# Reading an Antibody Interface Through Its Side-Chain Swaps

A methionine sits on one strand of our target, a serine/threonine protein kinase, offering its flexible, oily side chain to an antibody Fv. Around it lie neighboring strands, loops and a short acidic helix. Every structure and binding outcome described here is computed, with nothing measured in a lab.

Target sequence: MNAEAGSLPEFDRSGTAALERSGTAARCGPEVVAPEGVEAQTCVMARGKAVWGRVYYRNTTGEELRSVLTLMGPGGRTVELHCAPAAHDEPGTCETPRVPSSGTPGSATAIAEFMGAGPVEEAPLLLRAGSERAPGARG

Starting Fv: VH: QVQLVQSGAEVKKPGASVKVSCKAFGYSFGYQFTHWVRQAPGQGLEWVGWIFTYDGNTNYAQKFQGRVTMTRDTSISTAYMELSRLRSDDTAVYYCARRGDKRLPKLIWGQGTMVTVSS VL: DIQMTQSPSSVSASVGDRVTIACRASESVADNFNWYQQRPGKAPQLLIYAATLLNSGVPSRFSGSGSGTDFTLTINSLQPEDFATYYCQQTFITPWTFGGGTKLEIK

Here is the predicted structure of the unmutated complex.
Amino acid sequence: MNAEAGSLPEFDRSGTAALERSGTAARCGPEVVAPEGVEAQTCVMARGKAVWGRVYYRNTTGEELRSVLTLMGPGGRTVELHCAPAAHDEPGTCETPRVPSSGTPGSATAIAEFMGAGPVEEAPLLLRAGSERAPGARG
Amino acid sequence: QVQLVQSGAEVKKPGASVKVSCKAFGYSFGYQFTHWVRQAPGQGLEWVGWIFTYDGNTNYAQKFQGRVTMTRDTSISTAYMELSRLRSDDTAVYYCARRGDKRLPKLIWGQGTMVTVSS
Amino acid sequence: DIQMTQSPSSVSASVGDRVTIACRASESVADNFNWYQQRPGKAPQLLIYAATLLNSGVPSRFSGSGSGTDFTLTINSLQPEDFATYYCQQTFITPWTFGGGTKLEIK
């Protein structure tokens, strides 16, 4: 369950036509769950001529994690945001800054990656969640 | 662990093209940006562009638009940067860089490829 | 594009000294920020990533601090091998941009 569901209209997964409605819309990939205790759903958000990435997550591992949220925006502009998911069983979110869209937010994608706790040199990749439902589905 | 190994030094004349390779070892090649950066002798570092190895999408710095082409061959975990219509001020060491699989904030750099453009 | 302004452009110091080098971004780059050391005739080597994290094998006399727009590299108790040029870099948004460099020379 997304913690912000009451303040954000649900986005139809068929497209990006929501730009003109309540102002903010989302296109989200599948929820992904890692056995270590991380779950996430990554979305591309759009409002007007802006797009940004957002990841919804829960971290039940008992330790603060490191994560990276990458937006590949229209025109090839990329933004990477580093996040630190807190170690508690409550929903959290992390977002990139908004970037301009030339009216084609449907071309944007986002990827969130979550690393295990511990020294950066040894931390494993726990989870990767993309805003696309399947690789190449947007062929 | 993760290593990026680049092709050897090149000497070219003005007007020619050069293609530099960057082979990745010890990591998953897909779903990663490979960036290219150059450094002219005695000067600072300058970003050239990136290629996303999953789908082949590219983005180039404006000053190289129209002269640079980045490609990849996923079967051999190799990214390429080709620079055409070379000028003497393209003389530089060219580096590839990407994030490591296990150290997302950390960049891994290739050893560099010297490209010399002289008459 | 995010402009990275590095200062000073050069500094003279003696072995054992403490040196600080500053880098300012024209817009926030969060902690997506690196420091590099380049010895004469060699490729740049990563010192600090994510603004504050030491790369493997980097001596503890090096430290990075800051976030957002203002970043500092500190070298405590300079050693002879530390005389080199230092560069900052942001990786927050493409195009990646670098500072102009700081040349650290022996006094």

Antibody residues are marked VH or VL, and numbering runs sequentially along each chain instead of following an antibody scheme. At the outset, VH F33 and VH F52 rest against that methionine, target M72, while VL F92 and VL T94 pair their backbones with target E80 and T78. Each design is built on the current lead, the best sequence so far, and judged against it.

## Design 1: VH N59T and VL Y49F

Q: Would VH N59T with VL Y49F be expected to help or hurt the interaction with the target?

A: Hurt. Beforehand, VH N59 lies against target G76, and the framework residue VL Y49 meets target V120. The variant yields no reliable bound structure, so there are no new contacts to explain the result or separate the swaps. The starting Fv remains the current lead.

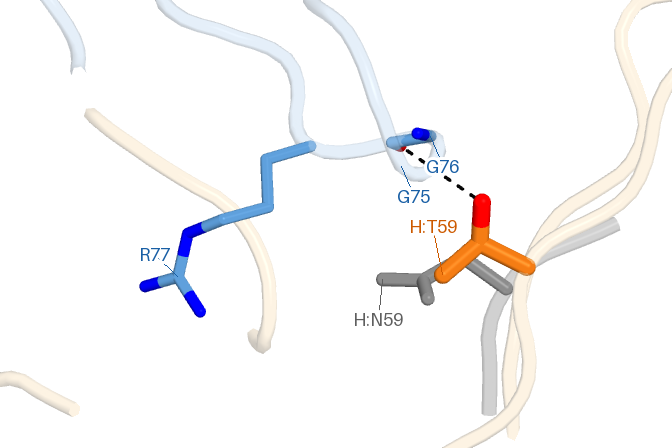
VH N59T, with the old side chain in gray, the new one in orange, and target G75, G76 and R77 in blue. Dashes in these pictures mark polar contacts in a single prediction; the description keeps to bonds found in a majority of the models.

## Design 2: VH N57R and VL A30Y

Q: Give a verdict on VH N57R with VL A30Y: tighter, looser, or the same predicted binding?

A: Much tighter. Neither original residue has a lasting contact. VH R57 now stretches along target M72, hydrogen bonds to target T109 and forms a salt bridge with target E132, using both its hydrocarbon stem and its charged tip. VL Y30 lays its ring against the nonpolar target residues L81 and P97, and VH W50 also gains contact with target M72. Either swap could supply most of the benefit, and both carry forward.

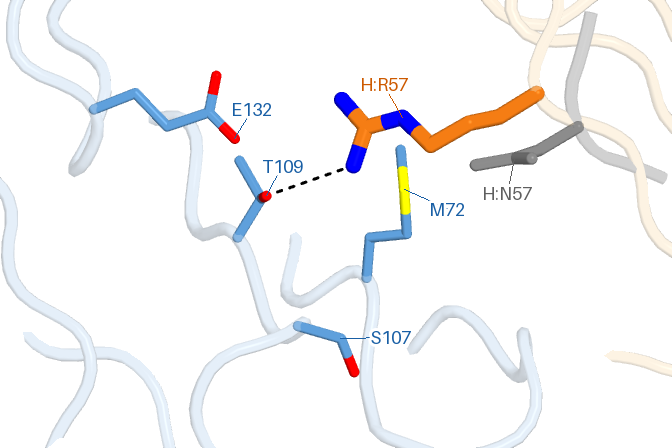
VH N57R beside target M72, S107, T109 and E132.

## Design 3: VL S56R

Q: Is binding predicted to be tighter or looser after VL S56R?

A: Neither, really. VL S56 only grazes target E121, whereas arginine forms a salt bridge with it. VH R103 also picks up a hydrogen bond to target T70. The cost of pulling charged groups out of water may cancel the new attraction. The swap is dropped.

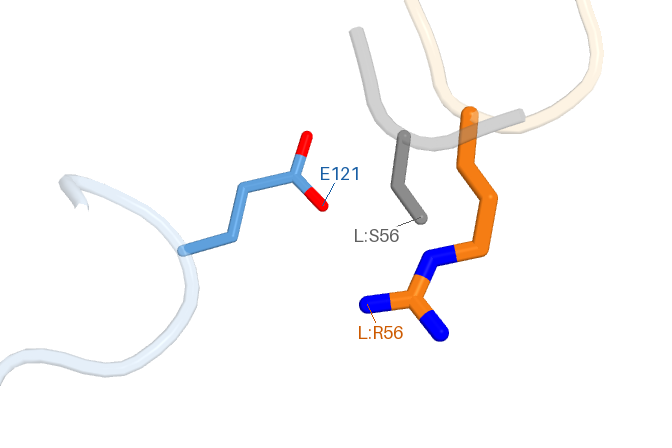
VL S56R near target E121.

## Design 4: VH P105L and VL F92L

Q: Is VH P105L with VL F92L a predicted upgrade over the current lead?

A: No, it's a sideways move. VH L105 keeps proline's contact with target H82 and adds target R66. VL L92 preserves the backbone bond to target E80 and still covers target V79 and P97, but no longer nestles against the glutamate. VL N32 trades its bond to that glutamate's backbone for contact with target H82. Gains and losses may offset each other, and neither swap is kept.

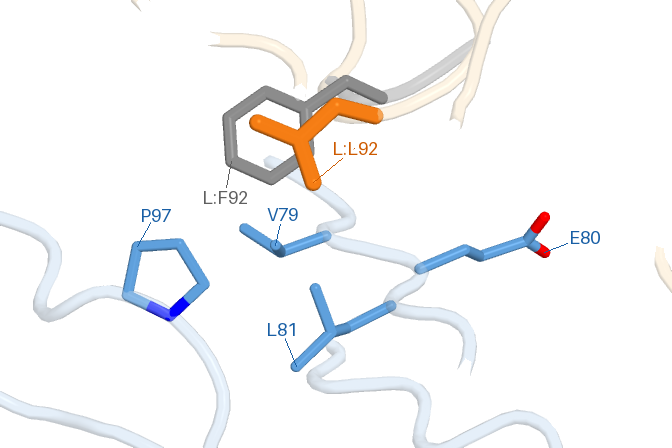
VL F92L among target V79, E80, L81 and P97.

## Design 5: VH R57I and VL Y30T

Q: Would VH R57I with VL Y30T help or hurt the modelled interaction?

A: Hurt, badly. Isoleucine lacks arginine's reach and charge, and VH 57 lets go of target M72, T109 and E132. The small VL T30 loses target P97 and merely brushes target L81. New contacts from VL F92 to target L81 and VL I93 to target R77 apparently cannot compensate. The current lead stands.

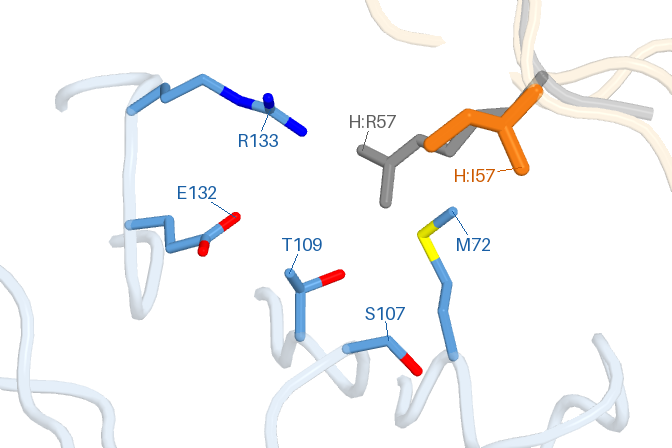
VH R57I with target M72, T109 and E132.

## Design 6: VH N59S and VH P105L

Q: What is the computed verdict on VH N59S with VH P105L: tighter, looser, or the same?

A: Tighter. VH N59 hydrogen bonds to the backbone of target G75; the shorter serine bonds to target G76 instead, perhaps a better fit for this glycine turn. VH L105 again touches target R66 as well as H82. Meanwhile, VH R99 gains contact with target V68, and VH R103 bonds to the backbone of target E121. Neither swap is tested alone, and the pair joins the current lead.

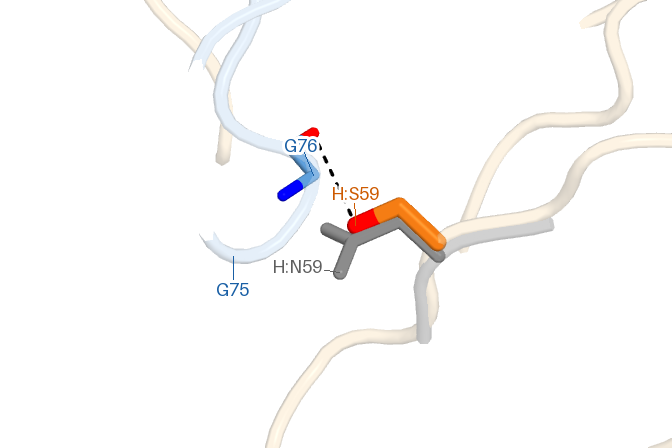
VH N59S next to target G75 and G76.

## Design 7: VH Y31F and VH L105D

Q: Tighter or looser predicted binding after VH Y31F and VH L105D?

A: Neither, really. VH F31 sits against target I111 and R128 just as tyrosine does, suggesting that the hydroxyl is dispensable. VH D105 gives up target R66 and H82, and VH R99 loses its salt bridge to target E113. However, VH K102 now reaches target A123 and L125, so the loop may compensate. Both swaps are left behind.

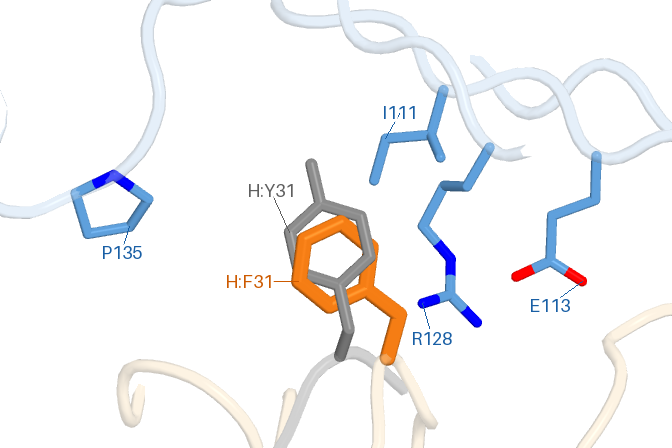
VH Y31F alongside target I111, E113, R128 and P135.

## Design 8: VL T91H and VL T94Y

Q: Is VL T91H with VL T94Y an upgrade in expected binding?

A: No, it's a steep downgrade. VL 91 hardly reaches target E80 with either side chain. VL Y94 retains the backbone pairing with target T78 and leans on that residue, but loses threonine's side-chain hydrogen bonds to it. VH W50 and VH S59 also lose their bonds to target G76, as though the added bulk disturbs the neighborhood. Neither swap stays.

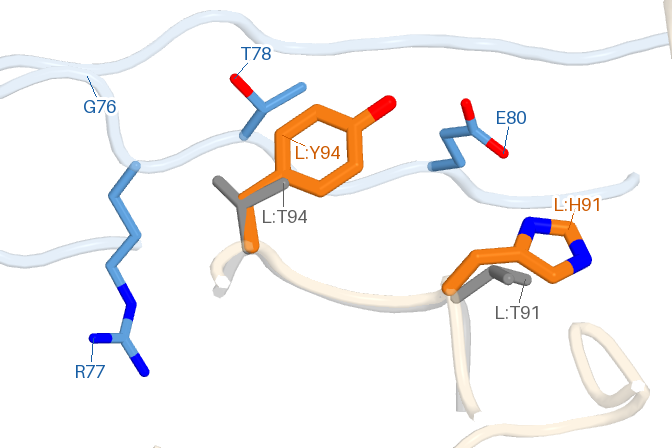
VL T94Y and VL T91H with target G76, R77, T78 and E80.

## Design 9: VH D101I and VL F92T

Q: Should we expect VH D101I with VL F92T to help or hurt binding?

A: Hurt, by a wide margin. VL T92 still bonds to the backbone of target E80 but leaves target V79 and P97 without phenylalanine's cover. VH D101 skims target L125 and R128, and isoleucine skims only the former. Lost nonpolar contact is a plausible cause, though removing a negative charge near target R128 may matter too. The current lead is unchanged.

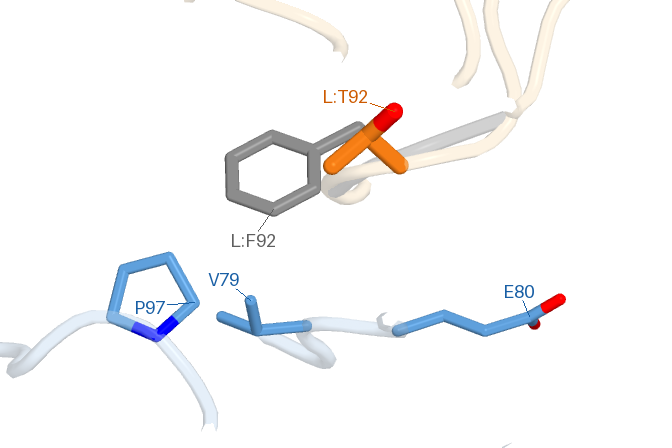
VL F92T facing target V79, E80 and P97.

## Design 10: VL D31L and VL L53K

Q: Give a verdict on VL D31L with VL L53K: is modelled binding tighter, looser, or the same?

A: Much looser. VL D31 touches and hydrogen bonds to target H82, while leucine does neither, and neighboring VL N32 loses its own bond to that histidine. VL K53 abandons a faint contact with target V120. The broken polar network looks the likelier culprit, but the swaps are not separated. Both are discarded.

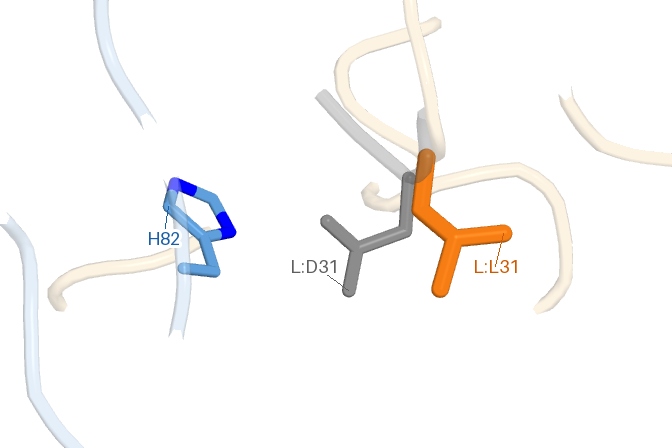
VL D31L beside target H82.

## Design 11: VH L105Y and VL F92I

Q: Does computed binding get tighter or looser after VH L105Y and VL F92I?

A: Looser. VH Y105 keeps target R66 and H82, adds target V68 and bonds to the backbone of target C83. VL I92 retains phenylalanine's partners and adds target L81. VH R99 does lose target V68, and VL N32 its bond to target H82, but the contacts don't clearly explain the decline. Neither swap carries forward.

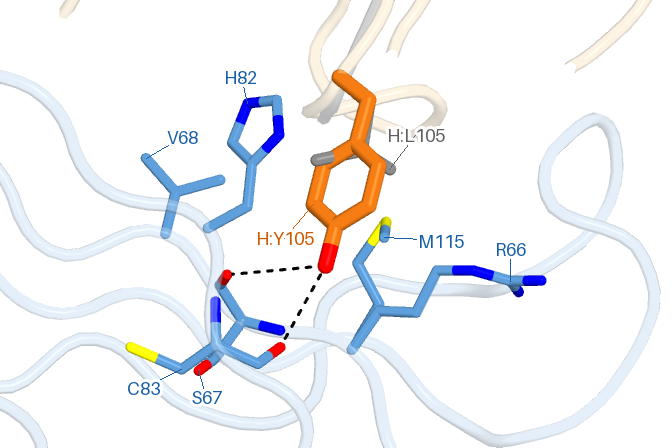
VH L105Y amid target R66, V68, H82 and C83.

## Design 12: VL Y49I and VL T94N

Q: Is VL Y49I with VL T94N predicted to be an upgrade on the current lead?

A: No, it's a large downgrade. VL I49 loses tyrosine's contact with target V120. VL N94 bonds to the backbones of target G76 and T78 but drops the bond to the latter's side chain. VH W50 also loses its bond to target G76, and VH R103 its salt bridge to target E121. Polarity alone may not replace threonine's fit, although either swap could be responsible. Both are set aside.

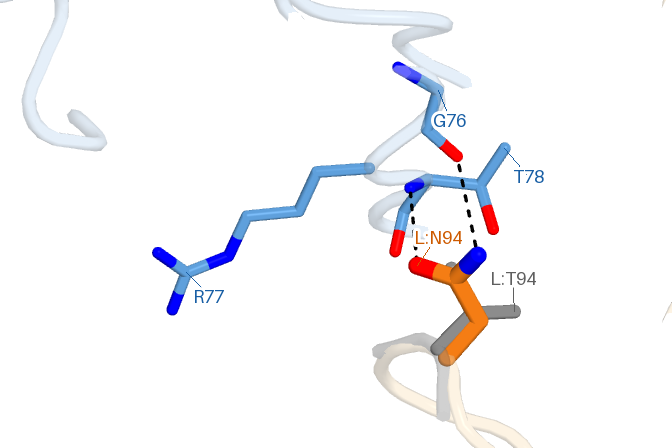
VL T94N near target G76, R77 and T78.

## Design 13: VH R103N

Q: Would VH R103N help or hurt the predicted interaction?

A: Help. VH R103 holds target E121 through a salt bridge and a bond to its backbone. Asparagine surrenders both, stays against target V120 and E121, and pairs its own backbone with that of target A123. VH K102 gains target E122 as VL Y49 releases target V120. The smaller side chain may let the loop settle more comfortably at the helix's end. This becomes the current lead.

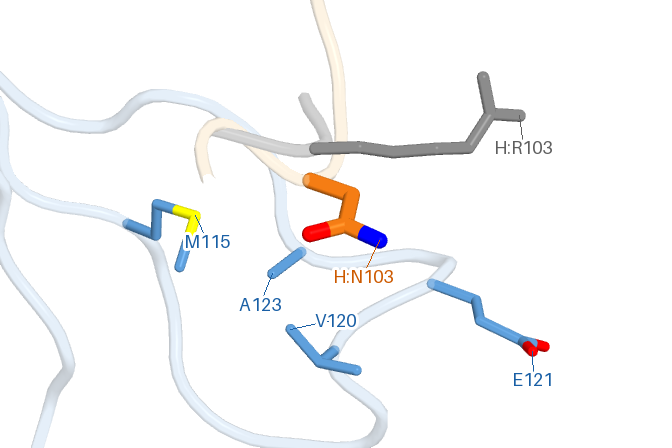
VH R103N with target M115, V120, E121 and A123.

## Design 14: VL D31N

Q: What is the verdict on VL D31N: tighter, looser, or the same expected binding?

A: Same. Asparagine sits less snugly against target H82 than aspartate but preserves the hydrogen bond, while VL N32 goes from bonding that histidine to simply touching it. Alongside design 10, this suggests that VL 31 benefits from hydrogen bonding more than from charge. Aspartate stays.

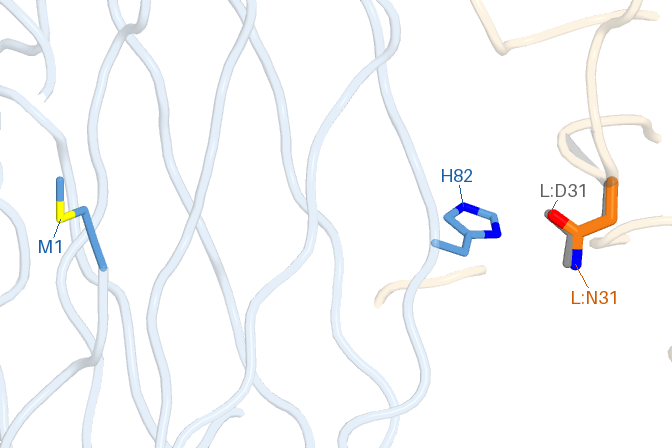
VL D31N with target M1 and H82.

## Design 15: VH W50M and VH Y54V

Q: Tighter or looser modelled binding after VH W50M and VH Y54V?

A: Neither, really. VH M50 keeps target T78 but loses tryptophan's contacts with target M72 and G76, hydrogen bond included. VH V54 sheds a glancing contact with target P135 and G136. VH R57 gains a bond to the backbone of target S107, though that hardly explains why the losses cost so little. The current lead keeps both aromatics.

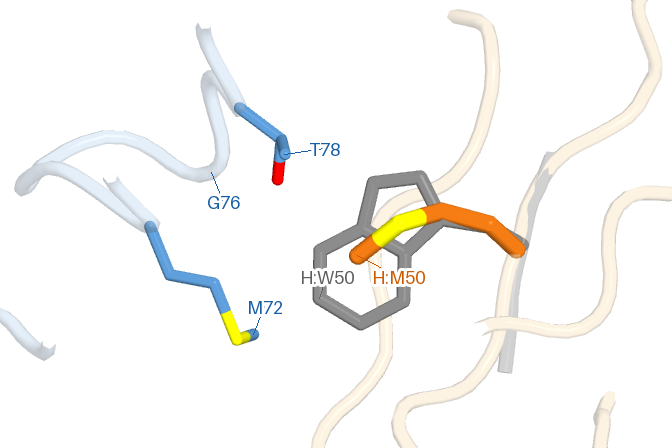
VH W50M beside target M72, G76 and T78.

## Design 16: VH R99F

Q: Is VH R99F an upgrade over the current lead for predicted binding?

A: No, it's a sideways move. Arginine's salt bridge to target E113 gives way to a ring resting on target E80. VL L53 gains target V120, while VH K102 loses target E122. These exchanges seem to balance, and the swap is not adopted.

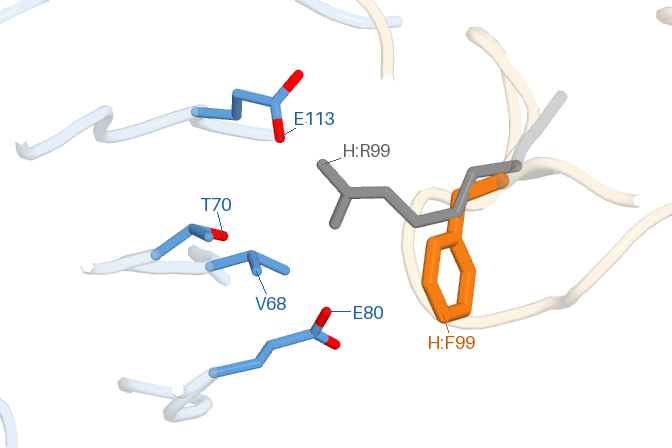
VH R99F among target V68, T70, E80 and E113.

## The best design: VH N57R, N59S, R103N and P105L with VL A30Y

Design 13 is the overall best, with a confidently modelled interface and far better predicted binding than the start.

Final Fv: VH: QVQLVQSGAEVKKPGASVKVSCKAFGYSFGYQFTHWVRQAPGQGLEWVGWIFTYDGRTSYAQKFQGRVTMTRDTSISTAYMELSRLRSDDTAVYYCARRGDKNLLKLIWGQGTMVTVSS VL: DIQMTQSPSSVSASVGDRVTIACRASESVYDNFNWYQQRPGKAPQLLIYAATLLNSGVPSRFSGSGSGTDFTLTINSLQPEDFATYYCQQTFITPWTFGGGTKLEIK

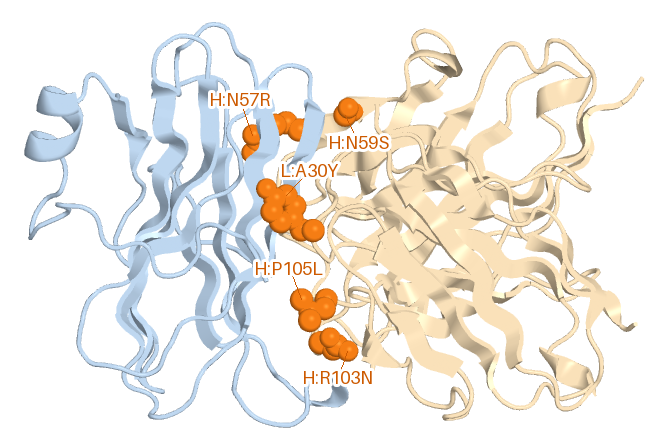
The final complex, with the target in pale blue, the Fv in pale orange, and side chains that differ from the start as orange spheres.

## What this target wants from a binder

The predictions favor backbone pairing along the target strand from T78 to E80, supported by well-fitted side chains: threonine at VL 94 for target T78, a large nonpolar residue such as phenylalanine at VL 92 for target V79 and P97, and tyrosine at VL 30 for target L81 and P97. At VL 31, either aspartate or asparagine suits target H82.

Around target M72, they favor arginine at VH 57, reaching target T109 and E132 beside the untested rings of VH F33 and VH F52. Serine at VH 59 and leucine at VH 105 do well together, and asparagine beats arginine at VH 103, by the helix. VH 31, 50, 54 and 99 appear to tolerate the alternatives tried.

The predictions discourage tyrosine or asparagine at VL 94, threonine at VL 30 or 92, and nonpolar replacements at VH 57 or VL 31, though each warning comes from paired swaps. They also give no automatic reward for charge: adding a salt bridge to target E121 brings no clear gain, while a swap that gives one up comes out ahead.